Designing a nanobody against a scallop chitin-binding protein

A phenylalanine stands out from one strand of the target site, offering an aromatic ring among mostly polar neighbours. It belongs to a chitin-binding type-2 domain-containing protein from Pectinidae, the scallops, and the binder is a nanobody (VHH). All structures here are predicted, and every binding outcome is calculated from them rather than measured.

Target sequence: MVVLVLLFSAIFATGTPYECATNSSQNVEIGCRAYFRCLNGVGTLIDCTTINPQFVYNSAIGHCDDELNVAPPCGQQKDCTNKGDRSYADKDNSCLSYYTCNRDTFFGHNKCSPGLVFDEHLQTCNWPVNVDPPCGTHGTT

Starting nanobody: DVQLVESGGGLVQPGGSLRLSCAASESLLVGSPLAWYRQGPGEQRELVAVIHFEGHTSYADSVKGRFTISRDNAKNMVYLLMSNLRPEDTAVYYCNRFPIEPWGQGTQVTVSS

A model of the two together, with the target as the first chain:
Amino acid sequence: MVVLVLLFSAIFATGTPYECATNSSQNVEIGCRAYFRCLNGVGTLIDCTTINPQFVYNSAIGHCDDELNVAPPCGQQKDCTNKGDRSYADKDNSCLSYYTCNRDTFFGHNKCSPGLVFDEHLQTCNWPVNVDPPCGTHGTT
Amino acid sequence: DVQLVESGGGLVQPGGSLRLSCAASESLLVGSPLAWYRQGPGEQRELVAVIHFEGHTSYADSVKGRFTISRDNAKNMVYLLMSNLRPEDTAVYYCNRFPIEPWGQGTQVTVSS
């Protein structure tokens, strides 16, 4: 039973309604994108996707969060294994966001302001004309 | 050269709070992430918190929910508000631009009854 639950946890979670434990204020995750917010055994269903389509439950902080800041399998957190201590452009997002690594550990994923891309050389978001390829166009003329 | 000066450390009881300050001699905050690091007795220096140019913050797992990094660009100040302090938070705390290793004097925080 426990092994089957571990192998199919998302399926069993979506097929069986969860309840708050009696008199518990411990939140209960419902798949990746929802949770019961519990108050003394009384739960309110919170659907993270109604806040933002990319939000999932972050059990470490007890509420919905961007999937880019949540570890797999529920989130899409970048892997900092064997990365240097710095921020890196998210090239899967056209460098419109970046993630920060320290000692092989993920330290957050953040968006640049609209119109900017992450400049790995300067370690900040910058206008594309000032950023070297591939994220920007600096030096292409 | 730009100088960073940490202050606000001290002796505090477990469960207590402190606010650390980091003053820059010139405007340092534009364009760069700023960070607090700490080094406990006999330990390697570790990154504690980062505040990015656009205001986003990130924290080490050991301090999430207890520590808050903030900045005041008009005053060239970075702060670390530490709440619910524990003995393992005892360390010298340093600030610098991320990812530059801190080389200042730091400010000592001691959590002891």

Residues are numbered sequentially along each chain, not by an antibody scheme. In the starting model, binder L47, V50, S58 and A60 gather around that phenylalanine, target F107. Binder H52 in CDR2 hydrogen bonds to target Y98 and N110, while F98 and P99 in CDR3 lie against target R86. Each mutant carries replacements in the binder and is compared with the baseline, the best design so far.

What does P99F do in CDR3?

Prediction: The mutant is less likely to bind, by the model. The proline rests against target R86, and with phenylalanine there the nanobody cannot be placed reliably. Proline restrains a loop, so losing it may loosen CDR3, or a second large ring may fit poorly beside binder F98. The starting design remains the baseline.

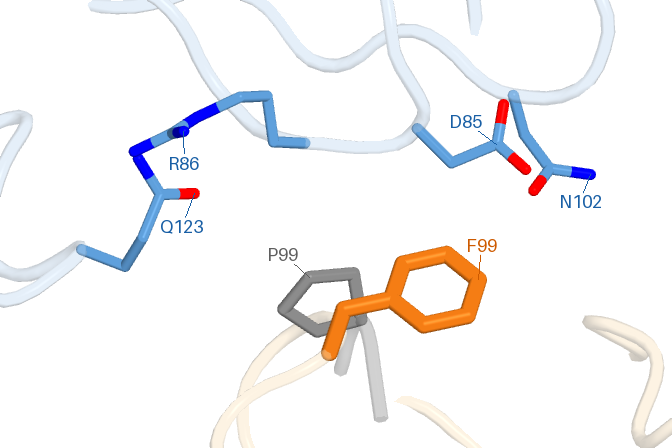
P99F near target D85, R86, N102 and Q123, with the old side chain in gray, the new one in orange and target residues in blue. Each close-up shows one of several predicted models, with close polar atoms joined by dashes; the text follows the consensus of the predictions, so the two can differ.

How does G31E/H56F/S58G fare, spanning CDR1 and CDR2?

Prediction: The calculation disfavors it, and the baseline stays. Before the change, the backbone of binder G31 hydrogen bonds to target T124, H56 leans on target N110, and S58 both touches target F107 and bonds to its backbone. The mutant's position is uncertain. Glycine at 58 removes a hydroxyl, which may matter, but any of the replacements could be responsible.

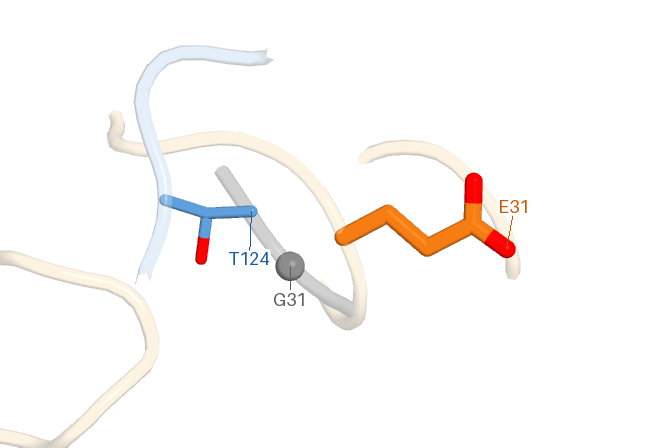
G31E beside target T124, overlaid on the baseline pose.

What follows from F53W/F98R/P99R?

Prediction: Modelled binding is reduced, so none is kept. Binder F53 only grazes target T124, whereas F98 lies against target R86 and T100, and P99 against R86. No dependable arrangement emerges for the mutant. Two new arginines near target R86 could plausibly repel it, although their effect is not separated from that of the tryptophan.

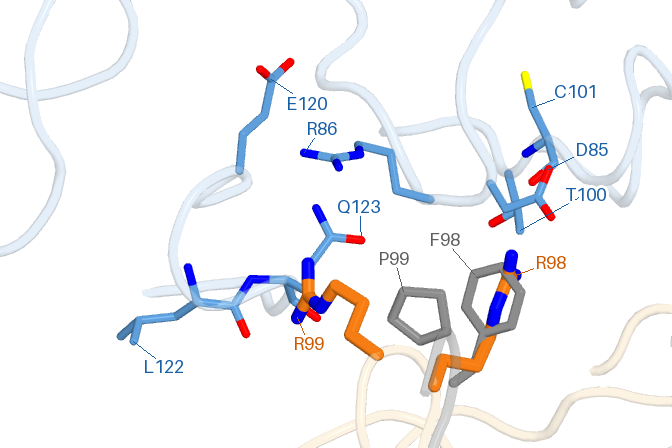
F98R/P99R overlaid on the baseline pose, near target D85, R86, T100 and Q123.

What about F98L alone?

Prediction: This mutant is disfavored by the calculation and set aside. Leucine is still hydrophobic, but lacks the broad ring that meets target R86 and T100. The model gives no trustworthy contacts for it. A reasonable inference is that, with proline still at binder position 99, CDR3 relies on this ring to cover the patch.

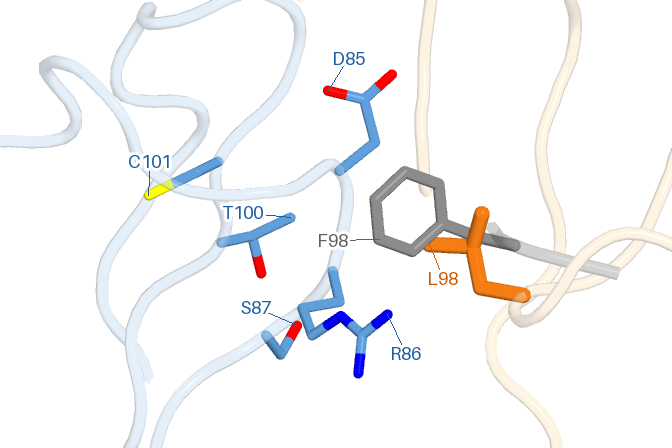
F98L overlaid on the baseline pose, among target D85, R86, S87, T100 and C101.

How does the model respond to E54W/Y59N/F98L?

Prediction: Computed binding is greatly reduced, and the baseline holds. Binder E54 in CDR2 lies along target C112 and S113, hydrogen bonding to the serine's side chain and backbone, while binder Y59 just brushes target F107. Tryptophan cannot accept hydrogen bonds as glutamate does, which may compound the loss of the CDR3 ring. Without a reliable mutant complex, that remains conjecture.

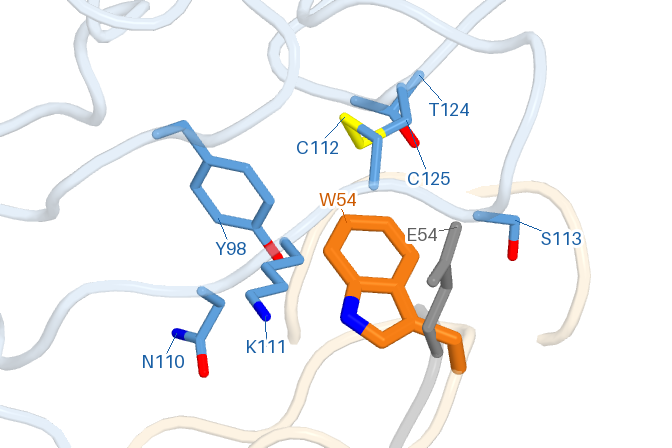
E54W overlaid on the baseline pose, near target N110, K111, C112 and S113.

What happens with G31A/P33H/F98L?

Prediction: By the model, the mutant is far less likely to bind, and it is dropped. In the baseline, binder G31 bonds through its backbone to target T124, and P33 lightly touches target Q123. Glycine and proline both have unusual backbone preferences, so replacing them may reshape CDR1 while CDR3 loses its ring. The mutant's placement is too doubtful to check this.

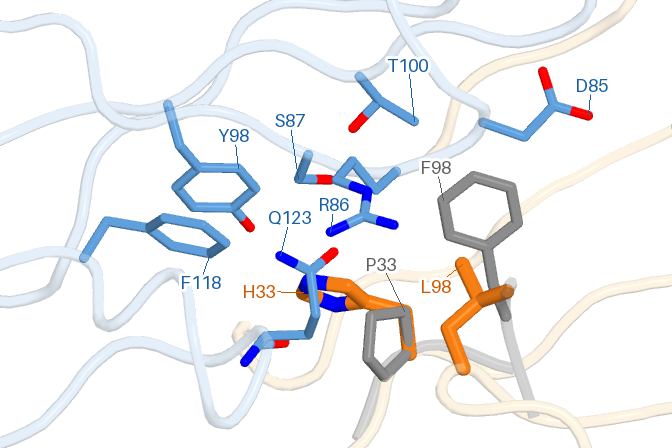
P33H/F98L overlaid on the baseline pose, near target R86, Y98, T100 and Q123.

What is the effect of H56R/S58N in CDR2?

Prediction: Computed binding is improved. Histidine at 56 meets only target N110; the longer arginine keeps that contact, reaches target N69 and forms a salt bridge with target D65. Asparagine at 58 still lies against target F107, though serine's hydrogen bond to that backbone is gone. Binder F98 also gains contact with target D85. The charge pair is a likely contributor, but the two replacements arrive together. Both enter the baseline.

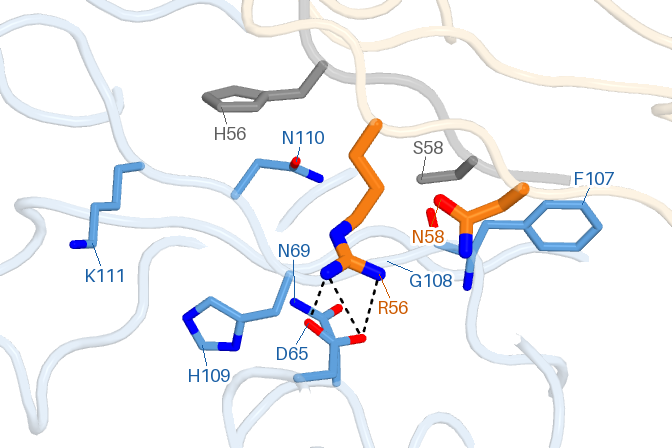
H56R/S58N with target D65, N69, F107 and N110.

What does P33D do in CDR1 of this baseline?

Prediction: The calculation strongly disfavors it, so proline stays. Binder P33 now rests on the ring of target Y98, and the aspartate mutant has no well-defined placement. With the loops as they stand, the charge may be poorly accommodated, or the stiffness of proline may be needed.

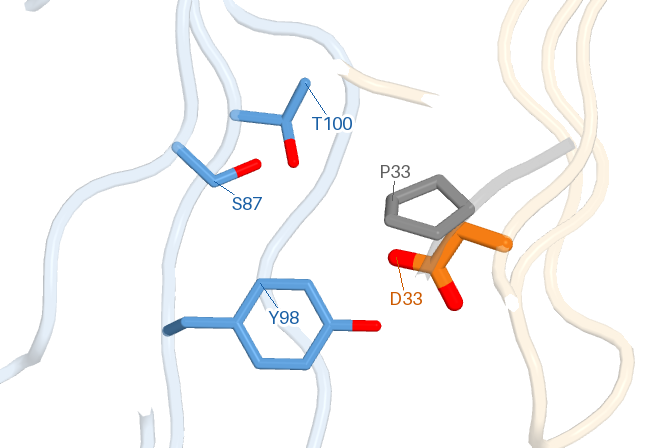
P33D overlaid on the baseline pose, beside target S87, Y98 and T100.

How does F98L/P99F/I100H fare in CDR3?

Prediction: The mutant is more likely to bind, by the model. Binder L98 only skims target S87 and T100, but F99 takes over the patch of target D85, R86 and T100 that F98 covered. Binder H100 hydrogen bonds to the backbone of target L122 and lies against target Q123, previously touched by P99; isoleucine had no lasting contact. Elsewhere, binder G31 gains a backbone bond to target C125, and binder F53 and E54 meet target S113 and K111, respectively.

F98L and P99F are each disfavored alone in the starting design. Together they move the ring along by one position, suggesting that this patch suits a single aromatic ring, whose face can lie against arginine. The histidine and the earlier CDR2 changes may also contribute. All three replacements are carried forward.

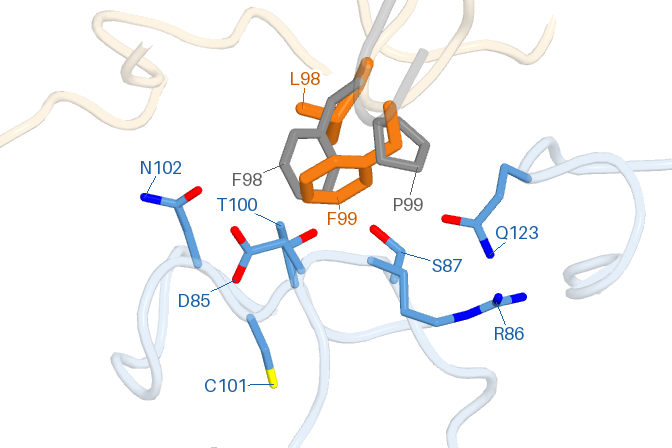
F98L/P99F with target D85, R86, S87, T100 and Q123.

What comes of G31N/L98H?

Prediction: Expected binding is sharply reduced, and neither is kept. The backbone of binder G31 bonds to target T124 and C125, while L98 makes only glancing contact. The new contacts cannot be read with confidence. Asparagine may disturb a turn that suits glycine, or histidine may sit badly beside binder F99.

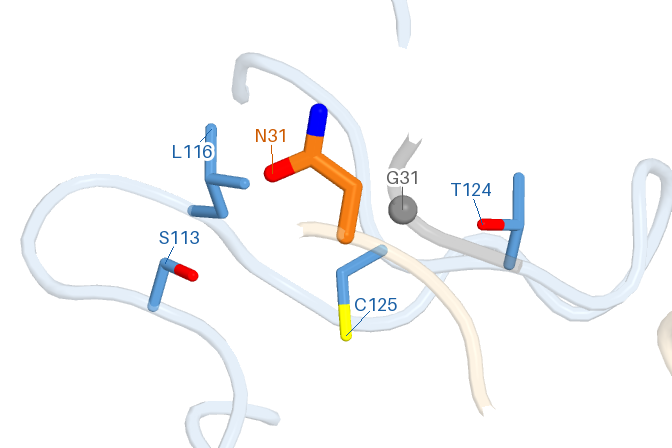
G31N near target S113, L116, T124 and C125.

How does N58I affect the design?

Prediction: It is disfavored by the calculation, and asparagine stays. Isoleucine keeps the contact with target F107 and adds target G108, but binder V50 loses its own contact with F107. A hydrophobic side chain seems a natural partner for that ring, yet this branched one may displace a neighbour.

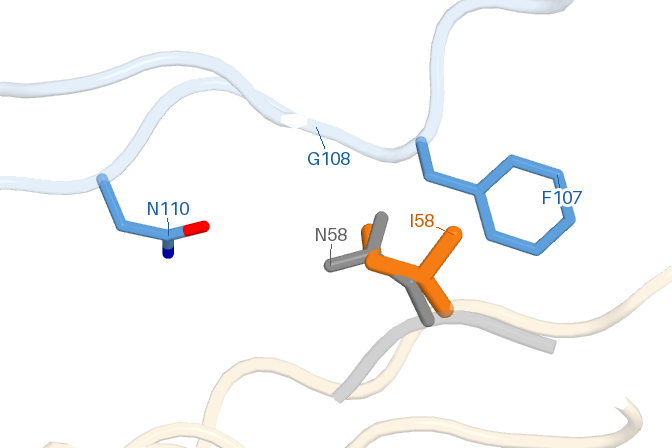
N58I with target F107, G108 and N110.

And what of R56L?

Prediction: Binding becomes less likely in the model, so arginine is retained. Leucine gives up the salt bridge to target D65 and the contact with target N69, and scarcely reaches target N110. Binder N58 gains a hydrogen bond to N110, but binder G31 loses its bond to target C125, and E54 its contact with target K111. This single replacement supports the inference that length and positive charge matter at 56.

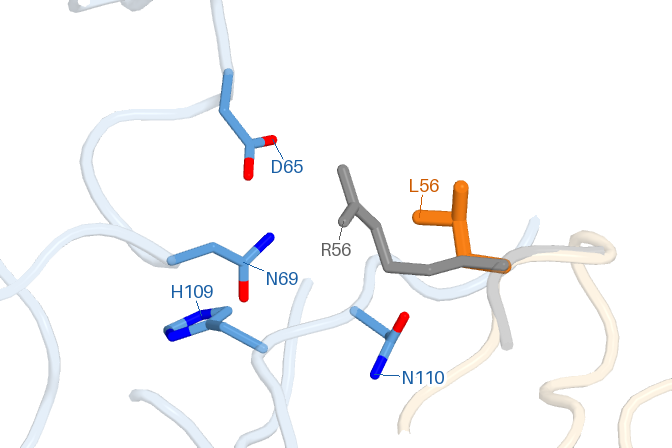
R56L with target D65, N69, H109 and N110.

What does P33D do when the baseline includes F98L/P99F/I100H?

Prediction: The calculation favors it, and it joins the baseline. Aspartate lies against target Y98 as proline did and adds a hydrogen bond, a natural pairing for a carboxylate and a tyrosine hydroxyl. Meanwhile, binder G31 loses its backbone bonds to target T124 and C125, and binder S32 its bond to T124. Only the CDR3 replacements distinguish this from the strongly disfavored P33D mutant, so they may seat the nanobody where aspartate can reach its partner.

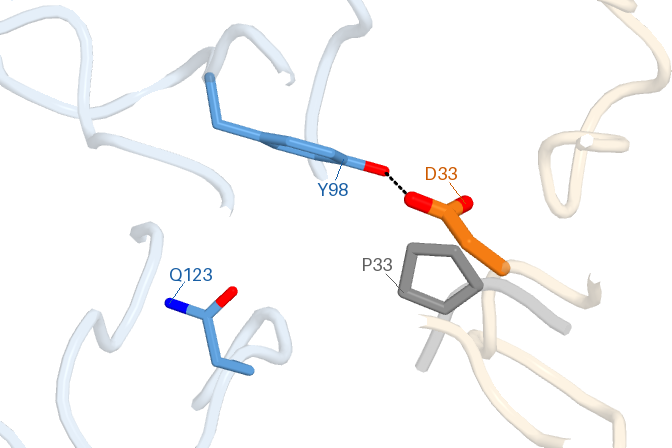
P33D with target Y98 and Q123.

What difference does Y59F make in CDR2?

Prediction: Modelled binding is essentially unchanged, and the baseline keeps tyrosine. Either ring makes only faint contact with target F107, so the hydroxyl appears to contribute little at this interface.

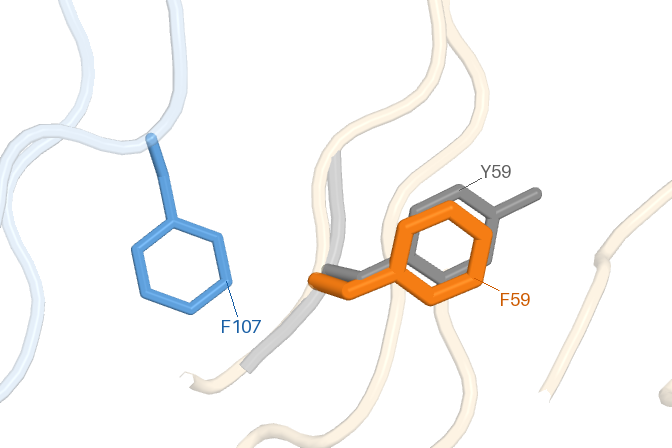
Y59F beside target F107.

How does D33P/F53Y/R56D compare with the baseline?

Prediction: Computed binding is reduced, and the mutant is not adopted. Proline at 33 loses the hydrogen bond to target Y98, while tyrosine at 53 brushes target S113 just as phenylalanine does. Aspartate at 56 loses target D65 and N69 and only grazes N110; its charge may repel D65. Binder H100 also parts from target L122 and Q123. Binder G31, R45 and V50 regain contacts with target T124, R103 and F107, respectively, apparently without making up for the losses.

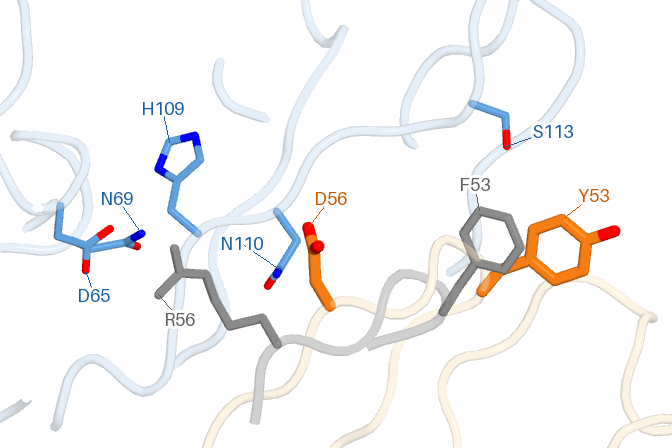
F53Y/R56D with target D65, N69, H109, N110 and S113.

The best design overall is P33D/H56R/S58N/F98L/P99F/I100H. By the model, it is far more likely to bind than the starting nanobody, though its interface is predicted with only moderate confidence.

Final nanobody: DVQLVESGGGLVQPGGSLRLSCAASESLLVGSDLAWYRQGPGEQRELVAVIHFEGRTNYADSVKGRFTISRDNAKNMVYLLMSNLRPEDTAVYYCNRLFHEPWGQGTQVTVSS

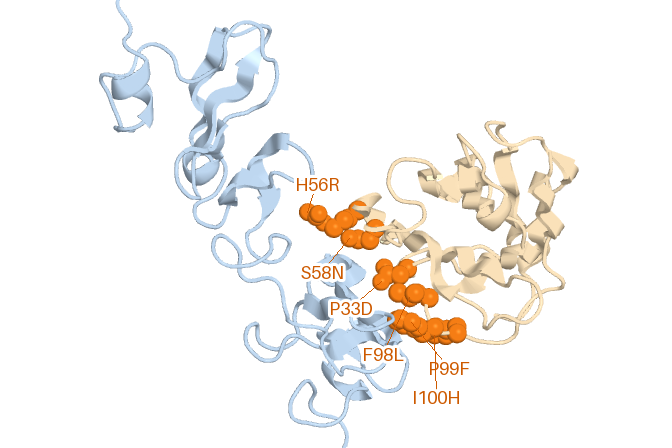
The whole final complex, with the target in pale blue, the binder in pale orange and side chains that differ from the start as orange spheres.

For this target, the predictions favor a long, positive side chain at binder position 56 to pair with target D65. In CDR3 they favor one aromatic ring against target D85, R86 and T100, best supplied by F99 between L98 and a histidine at 100 that bonds to the backbone of target L122. Target Y98 takes hydrogen bonds from binder H52 and D33, but the aspartate is favored only with that CDR3 in place. Binder L47 and N58 cover target F107, and framework E46 forms a salt bridge with target R103.

The predictions argue against leucine at binder position 56, isoleucine at 58, and having either two phenylalanines or none at 98 and 99. Aspartate at 56, arginines facing target R86, and replacements of binder G31 or E54 appear only in disfavored combinations, so those warnings are less certain. The favored CDR3 replacements are best treated as a set, since two of them lower predicted binding when made alone.